Sequence variants of a 70-residue minibinder against a DUF5753 domain-containing protein

The target is a DUF5753 domain-containing protein from Actinomycetes, and the sequence used here may be one domain of it. Every structure and every outcome below is computed: each verdict condenses how a structure prediction model sees the interface, and nothing has been measured in a laboratory.

Target sequence: MQGETVAIPYRINNEEPETGGSERPLTETQQVILHCLYSRHSDGRVRQRHLEKITASSEPWVVPFVVQLAGEYVLEILDAIGLGVPGLAVPGSADRRLYGEFIERNPDFFARTERRVVSYWSCHYRWKYEVFGTYPGSALMEAFRAAASEHAGVQWPRHTPPPSAT
Starting binder sequence: MNFLRLLLRAGLSVAQLEVTEVGSGGKSRVRLRLVFPNGTKVEISEETDQSAEEFRRAFRRAVKKVEEER

The two are predicted to dock like this:
């Protein structure tokens, strides 16, 4: 029952929709859907702009798009997640419940994200963040894991190096 | 499938669906052309652990379920 694979778009290459059309405006839900889809765009600046439109959402179906972007190599995207989901660091917050529940229901999805974070640190950012704990992605993984631990009532498994790792 | 049902309930339509099996089976690549009610089009792709047949069947069920909700 629990453990259905969450499917989200791999990457898209469409140009962003042009503004100024005379068509009916999108509903709020349709706008959030559009932002979620474009958070998977091949251009990191496009991904960041659309991510910033969805981080405040309390809809459970938005969460995988935000969590997956924590595995990005673009540092500004990692910062945008931290700024856009400030309750993630706050025990007992609505953000903790929202993200913790997602991770508990989708452990393999989160583990893949953890591995991606480590891969980008090791391959692209170790020169700048020689200690893993100083890499912004490390702090995000700790925050997500804490949310999962709080929701599950047990310490969630770690698939990232310890903070002191070099 | 839950995200696909959400898209359909939200008023998006699927203008094109391509499903191609990858490797020896058991996985497929899915390409969708989505159309928003205002005419905006987005093409997406994803991989699934379902065969092409399984995915097409699940897709038809999702469409039917949403239509029955109307």
């Amino acid at each position: 029952m629990q453990g259905e694979t969450v499917a989200i778009p791999y990457r898209i290459n469409n140009e962003e929709p042009e503004t100024g059309g005379s068509e009916r405006p999108l509903t709020e839900t349709q706008q959030v859907i559009l932002h979620c889809l474009y958070s998977r765009h091949s251009d990191g600046r496009v991904r960041q702009r659309h991510l910033e439109k969805i981080t405040a959402s309390s809809e459970p179906w938005v969460v995988p798009f935000v969590v997956q972007l924590a595995g990005e190599y673009v540092l500004e995207i990692l910062d945008a997640i931290g700024l856009g989901v400030p309750g993630l660091a706050v025990p007992g917050s609505a953000d903790r419940r929202l993200y913790g529940e997602f991770i508990e229901r989708n452990p393999d999805f989160f583990a893949r994200t953890e591995r991606r974070v480590v891969s980008y640190w090791s391959c692209h950012y170790r020169w700048k963040y020689e200690v893993f704990g100083t890499y912004p992605g490390s702090a995000l993984m700790e925050a997500f894991r804490a949310a999962a631990s709080e929701h599950a009532g047990v310490q969630w498994p770690r698939h990232t190096p310890p903070p002191s790792a070099t | 499938m839950n995200f696909l049902r959400l898209l359909l309930r939200a008023g998006l339509s699927v203008a094109q669906l391509e499903v191609t099996e990858v490797g020896s089976g058991g996985k497929s690549r899915v390409r969708l052309r989505l159309v928003f009610p205002n005419g905006t089009k987005v093409e997406i792709s994803e991989e699934t652990d379902q065969s092409a047949e399984e995915f097409r069947r699940a897709f038809r069920r999702a469409v039917k379920k949403v239509e029955e909700e109307r």

The site on the target combines a greasy helical surface (I33, L34, L37, Y38, W61, F65, with Q30 at its edge) and loop segments running from E4 to P17 and around L26. In the starting model, the binder covers it with two elements. From helix 1, binder F3 lies against target L37, W61 and F65, L6 against W61, and L7 against I33, while the backbone of A10 hydrogen-bonds to Q30. L12, just after the helix, also touches I33. From the sheet, binder F36 reaches target L26, Q30, I33, L34 and L37. Strand 4 contributes V42 against L37 and Y38, I44 against P9 and I12, a backbone hydrogen bond from E43 to N14, and a backbone-to-backbone hydrogen bond between S45 and Y10. Each variant below is compared with the running best, which at first is the starting design.

1. The variant V42I/E43D is expected to be a stronger binder than the running best and replaces it. Both mutations lie in strand 4. Binder I42 keeps the contacts V42 made with target L37 and Y38 and adds I12; D43 keeps the backbone hydrogen bond to N14. The extra carbon of isoleucine probably covers more nonpolar surface, but the two mutations are not separated, so neither can be credited alone.

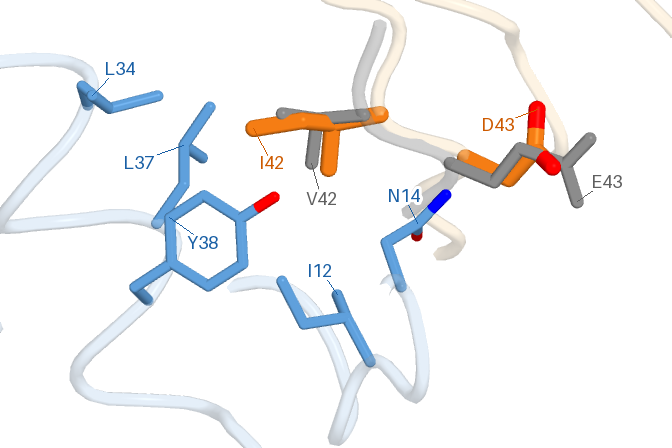
Binder mutations V42I and E43D beside target I12, N14, L34, L37 and Y38, with the old side chains in gray, the new ones in orange and the target's residues in blue. The close-ups each come from a single predicted structure, whose polar contacts are dashed; some don't hold up in repeat predictions, and the text doesn't count them.

2. The variant E47P comes out behind in the prediction, and the running best is retained. At the end of strand 4, E47 makes only marginal contact with target A7 and Y10, whereas P47 sits firmly against Y10. Elsewhere, binder F3 loses L37. Proline is rigid and lacks a backbone NH, which may disturb the strand by more than the new contact repays.

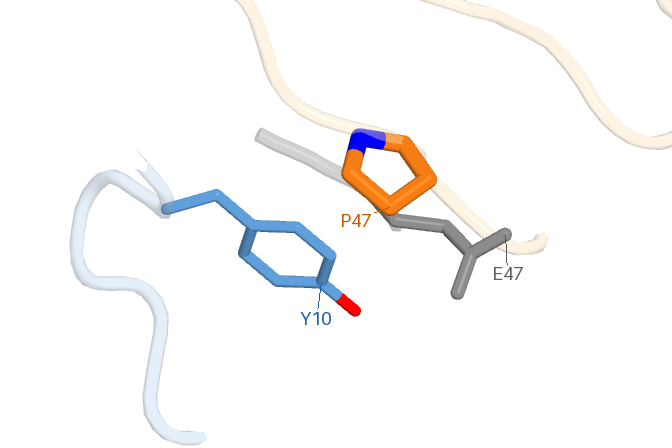
Binder mutation E47P beside target Y10.

3. The variant I42L/E47V is expected to be a much weaker binder, and it is set aside. Binder L42 gives up target I12 and Y38 for P17 and L34, keeping L37, while V47 grazes A7 only. The whole pose shifts: M1 moves onto target F102 and F109, F3 exchanges L37 and W61 for Q68, and L6 leaves W61. Leucine is as greasy as isoleucine but branches differently, so shape may matter at position 42, though the pair does not isolate it.

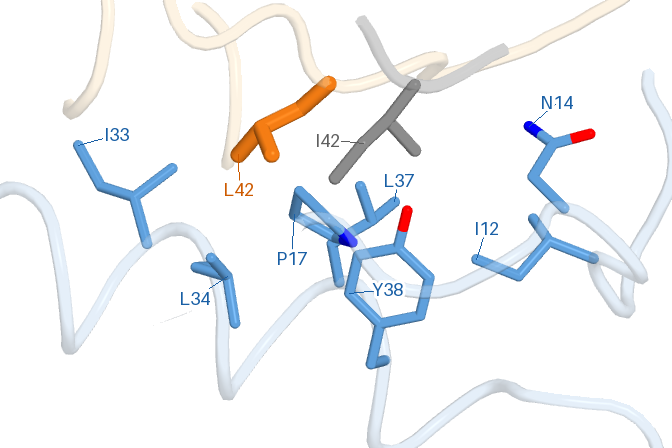
Binder mutation I42L beside target I12, N14, P17, I33, L34, L37 and Y38.

4. The variant N2A is expected to hurt, so the running best does not change. Position 2 lies at the start of helix 1 and has no lasting contact with the target either before or after the mutation. The contacts therefore offer no explanation.

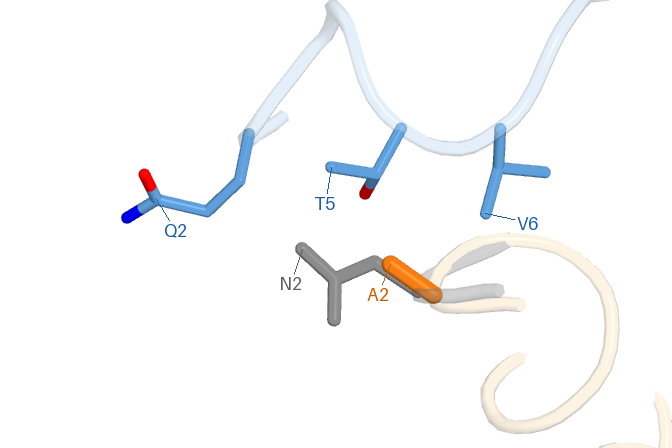
Binder mutation N2A near target Q2, T5 and V6.

5. The variant I42T comes out behind the running best, which stands. Here position 42 is changed alone. Threonine gains a hydrogen bond to target Y38 and still touches that ring, but contact with I12 and L37 disappears. A likely reason is that a shorter, more polar side chain covers the nonpolar patch less well, and one hydrogen bond does not make up the difference.

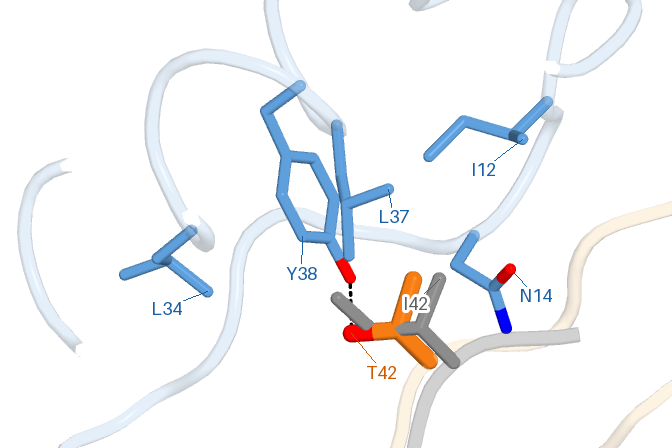
Binder mutation I42T beside target I12, N14, L34, L37 and Y38.

6. The variant L12K is expected to be a far weaker binder and is not carried forward. In the running best, binder L12 rests on target I33. With lysine there, the model no longer places the binder reliably, so no new contact can be read. A charged side chain in place of a greasy one is a poor match for I33, which plausibly contributes.

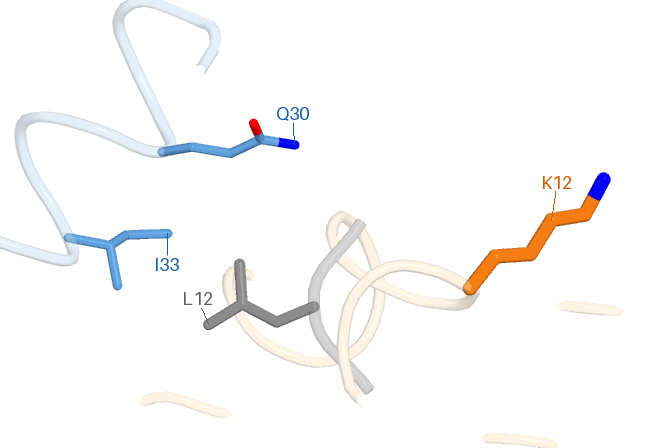
Binder mutation L12K, the variant laid onto the earlier design's pose, beside target Q30 and I33.

7. The variant F3W/N38Y falls far behind in the prediction, leaving the running best in place. In helix 1, W3 loses all three of F3's partners, target L37, W61 and F65, and touches Q30 instead. In the loop before strand 4, N38 had been in contact with target R24 and L26; Y38 lands on P9. The pose shifts, and binder F36 loses L26 and Q30. The larger aromatic rings may not fit the original arrangement, but the pair leaves the blame undivided.

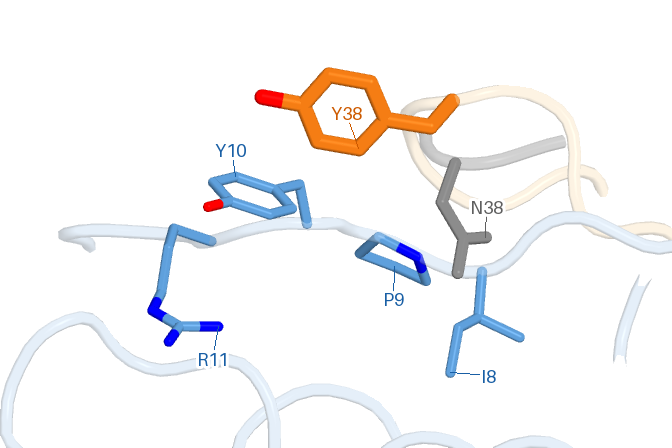
Binder mutation N38Y, the old binder laid onto the new pose, beside target I8, P9, Y10 and R11.

8. The variant L6F is predicted to bind about as well as the running best, which is kept. Binder F6 holds on to target W61 and adds I33, and D43 gains a further hydrogen bond to N14. Against that, F3 loses L37 and F36 loses Q30. The gains and losses seem to offset one another.

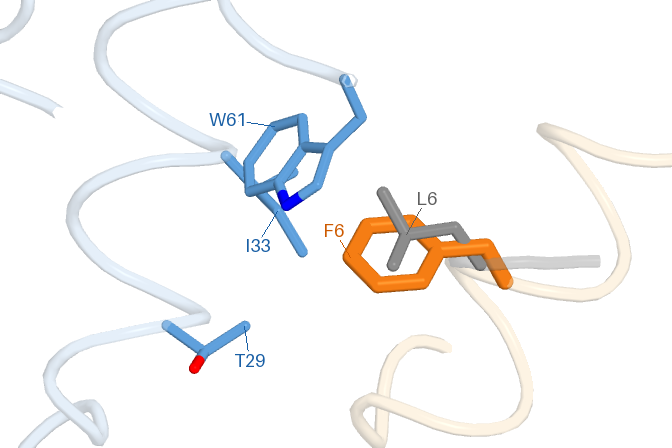
Binder mutation L6F beside target T29, I33 and W61.

9. The variant D43Y/E47L is expected to hurt badly, and the running best stays. Both positions are in strand 4: D43 provides the backbone hydrogen bond to target N14, and E47 lies at the margin near A7 and Y10. Neither replacement is placed with confidence. Two acidic side chains are lost together, and the prediction cannot say which loss matters more.

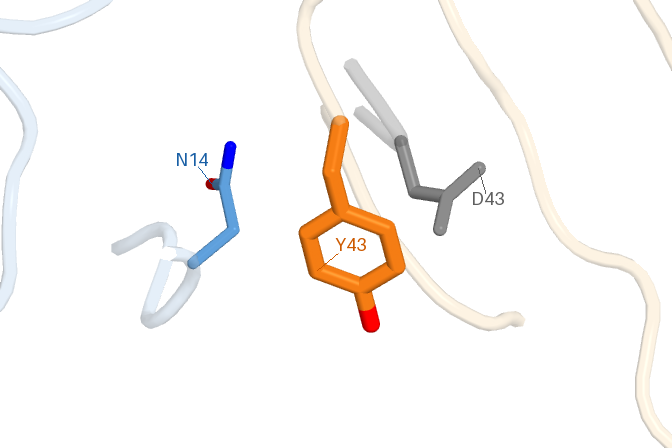
Binder mutation D43Y beside target N14.

10. The variant P37N/N38S is expected to be a much weaker binder, and it is dropped. In the running best, binder P37 makes a backbone hydrogen bond to target R24 and lies against Q30, while N38 touches R24 and L26. The model finds no trustworthy placement for the mutated loop. Replacing proline probably makes the loop more flexible, but the effect of N38S is mixed in.

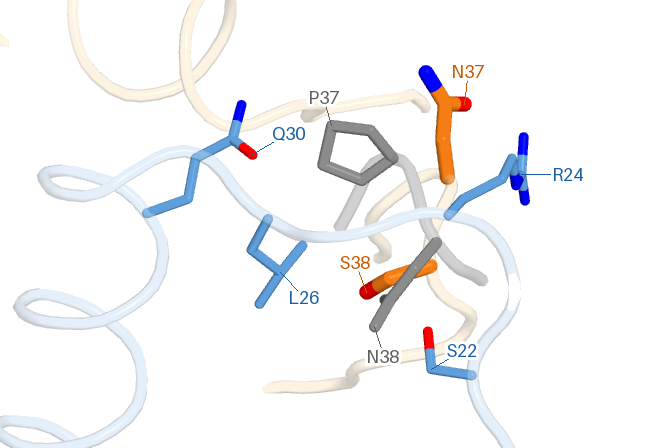
Binder mutations P37N and N38S, the variant laid onto the earlier design's pose, beside target S22, R24, L26 and Q30.

11. The variant N38Y, now without a partner mutation, comes out behind, and the running best remains. Tyrosine leaves target R24 and L26 for P25, and binder F36 loses Q30. The shortfall is smaller than for F3W/N38Y, which suggests that F3W added harm of its own there.

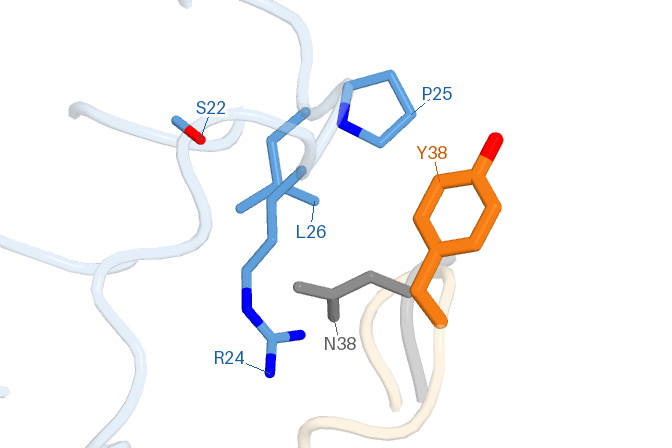
Binder mutation N38Y beside target S22, R24, P25 and L26.

12. The variant N38D is also expected to be a weaker binder than the running best, which is unchanged. Aspartate, close to asparagine in size but negatively charged, keeps target L26 and swaps R24 for S22; F36 again loses Q30. These small changes do not clearly account for the result.

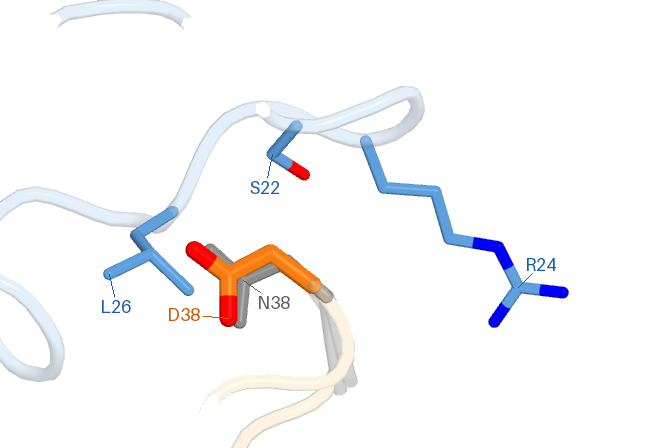
Binder mutation N38D beside target S22, R24 and L26.

13. The variant F36N is expected to be a far weaker binder, so the running best holds. Binder F36, in strand 3, spans target L26, Q30, I33, L34 and L37. With asparagine there, the model has no dependable placement. A small polar side chain cannot replace a large aromatic one over so nonpolar a surface, which is probably the main cause.

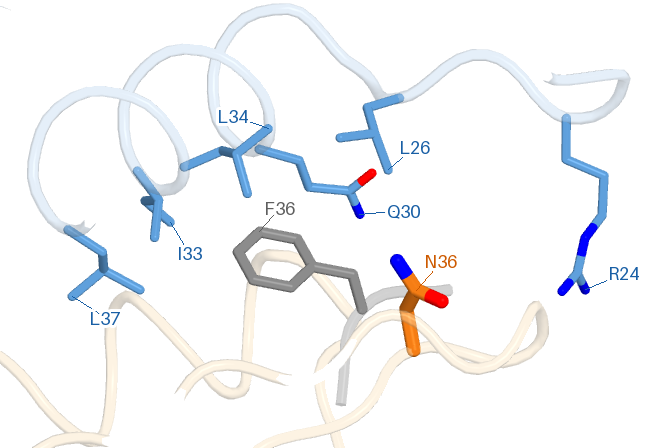
Binder mutation F36N, the variant laid onto the earlier design's pose, beside target R24, L26, Q30, I33, L34 and L37.

14. The variant N38R/E47R drops far behind in the prediction and is not adopted. Binder R38 moves from target R24 and L26 to P25, and R47 finds no lasting partner. The pose shifts, F36 loses Q30, and the backbone pairing between S45 and Y10 is broken. Losing that pairing may weaken the strand's hold, but the two arginines cannot be judged separately.

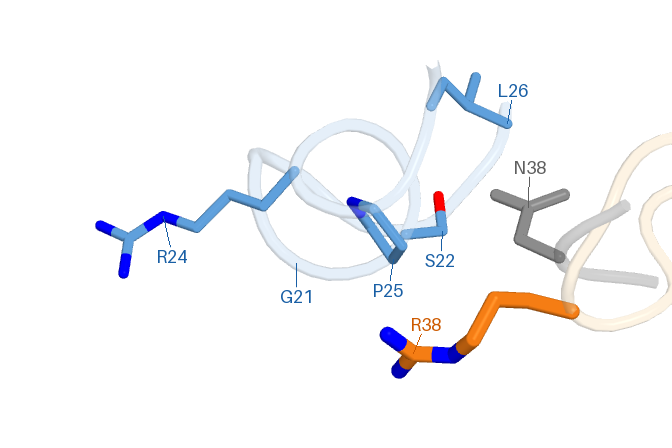
Binder mutation N38R beside target G21, S22, R24, P25 and L26.

15. The variant F36I is expected to hurt severely, and the running best is kept. Isoleucine retains target L26 and L34 but loses Q30, I33 and L37. Binder L6 gains I33, while L12 loses it and I42 loses L37. Although still greasy, isoleucine is smaller and has no ring, so it likely leaves part of the surface uncovered.

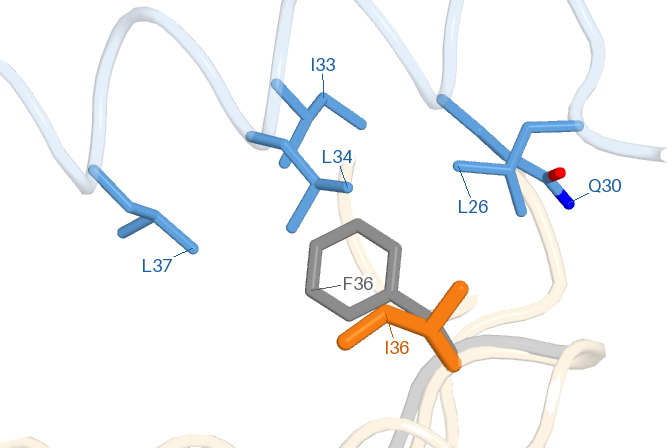
Binder mutation F36I beside target L26, Q30, I33, L34 and L37.

16. The variant N2L/K41I comes out behind in the prediction, and the running best carries on. Binder L2 only grazes target E4. I41 keeps the backbone hydrogen bond that K41 makes to N14, but D43 loses its own, S45 loses Y10 and F36 loses Q30. The weakened strand contacts may explain the result; which mutation causes them is unresolved.

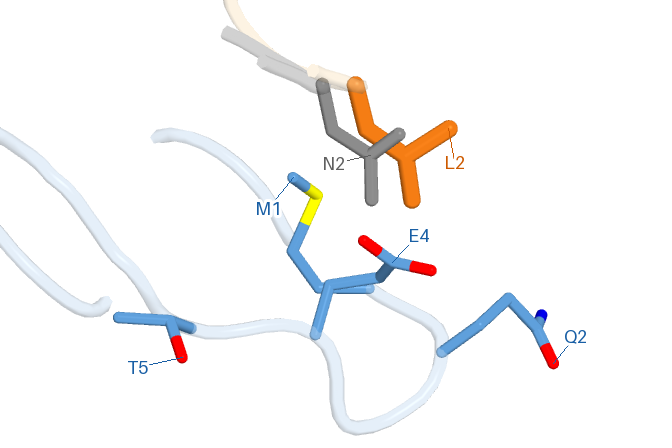
Binder mutation N2L beside target M1, Q2, E4 and T5.

17. The variant L6W is expected to be a much weaker binder, and it is not kept. Tryptophan holds target W61 and adds T29 and I33, yet F3 loses W61 and S45 loses its backbone bond to Y10. The side chain is probably too large here, gaining contacts of its own at its neighbors' expense.

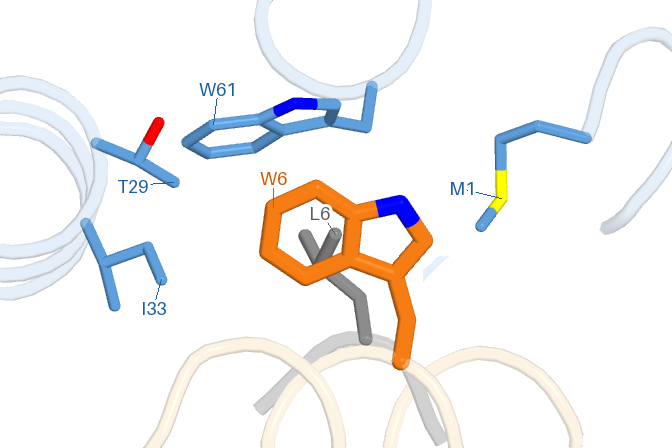
Binder mutation L6W beside target M1, T29, I33 and W61.

18. The variant F3W/N38S lands far behind, and the running best is retained. As in F3W/N38Y, W3 trades target L37, W61 and F65 for Q30. S38 has no steady partner. The pose shifts, A10 loses its backbone bond to Q30, and I42 loses I12 and L37. The repeated displacement of W3 hints that tryptophan fits poorly, though position 38 changes both times.

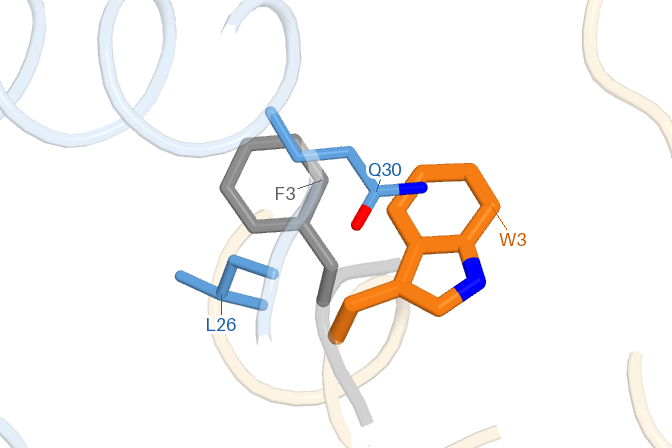
Binder mutation F3W, the old binder laid onto the new pose, beside target L26 and Q30.

19. The variant L7F is expected to be a stronger binder and becomes the running best. In helix 1, F7 keeps target I33 and adds L37. Binder F3 gives up L37 but gains V6, A7 and I8. The larger aromatic side chain probably covers more of the greasy helix surface.

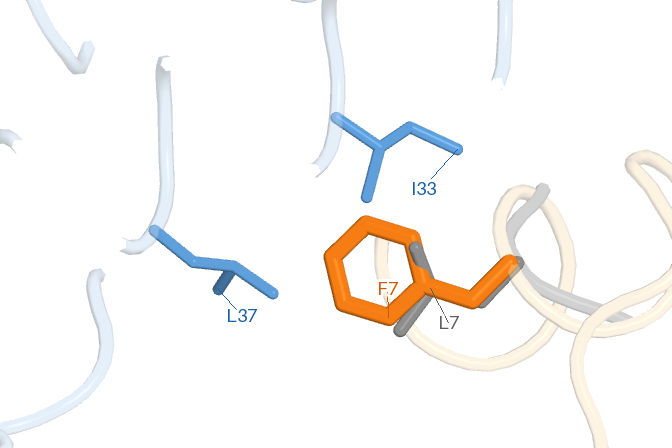
Binder mutation L7F beside target I33 and L37.

The overall best is therefore the starting design with V42I, E43D and L7F, and it is predicted to be a far stronger binder than the start.

Final binder sequence: MNFLRLFLRAGLSVAQLEVTEVGSGGKSRVRLRLVFPNGTKIDISEETDQSAEEFRRAFRRAVKKVEEER

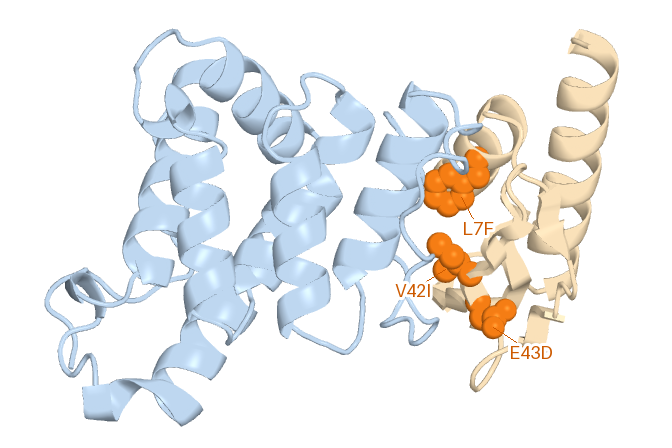
The whole final complex, with the target in pale blue, the binder in pale orange, and the side chains that differ from the start as orange spheres.

Taken together, the predictions favor a binder that covers the target's greasy helical surface with well-fitted nonpolar side chains. Position 36 needs a large aromatic: both asparagine and isoleucine cost a great deal. Position 7 gains from phenylalanine against target I33 and L37. Position 6 tolerates leucine or phenylalanine against W61, but not tryptophan. Phenylalanine at position 3 reaches W61, P64 and F65 in the final model, and tryptophan looks unsuitable there, although it was only tried alongside changes at position 38. Position 12 should stay nonpolar, since lysine is strongly disfavored.

In strand 4, isoleucine suits position 42, touching target I12, L37 and Y38. Threonine is worse, and leucine is doubtful because it was tested only in a pair. Aspartate at position 43 hydrogen-bonds to N14 through its backbone and through a second bond, but its benefit over glutamate was never isolated. The backbone pairing of S45 with Y10 also seems worth protecting.

Asparagine is the best choice tried at position 38, with tyrosine and aspartate each worse alone. P37 and E47 are best left as they are, the first on the evidence of a pair only. N2 is also better kept, for reasons the contacts do not show. More contact is not a sufficient goal: L6W and E47P both gain local contacts and still come out behind. The predictions favor filling the nonpolar surface without disturbing the neighboring side chains or the strand's backbone bonds.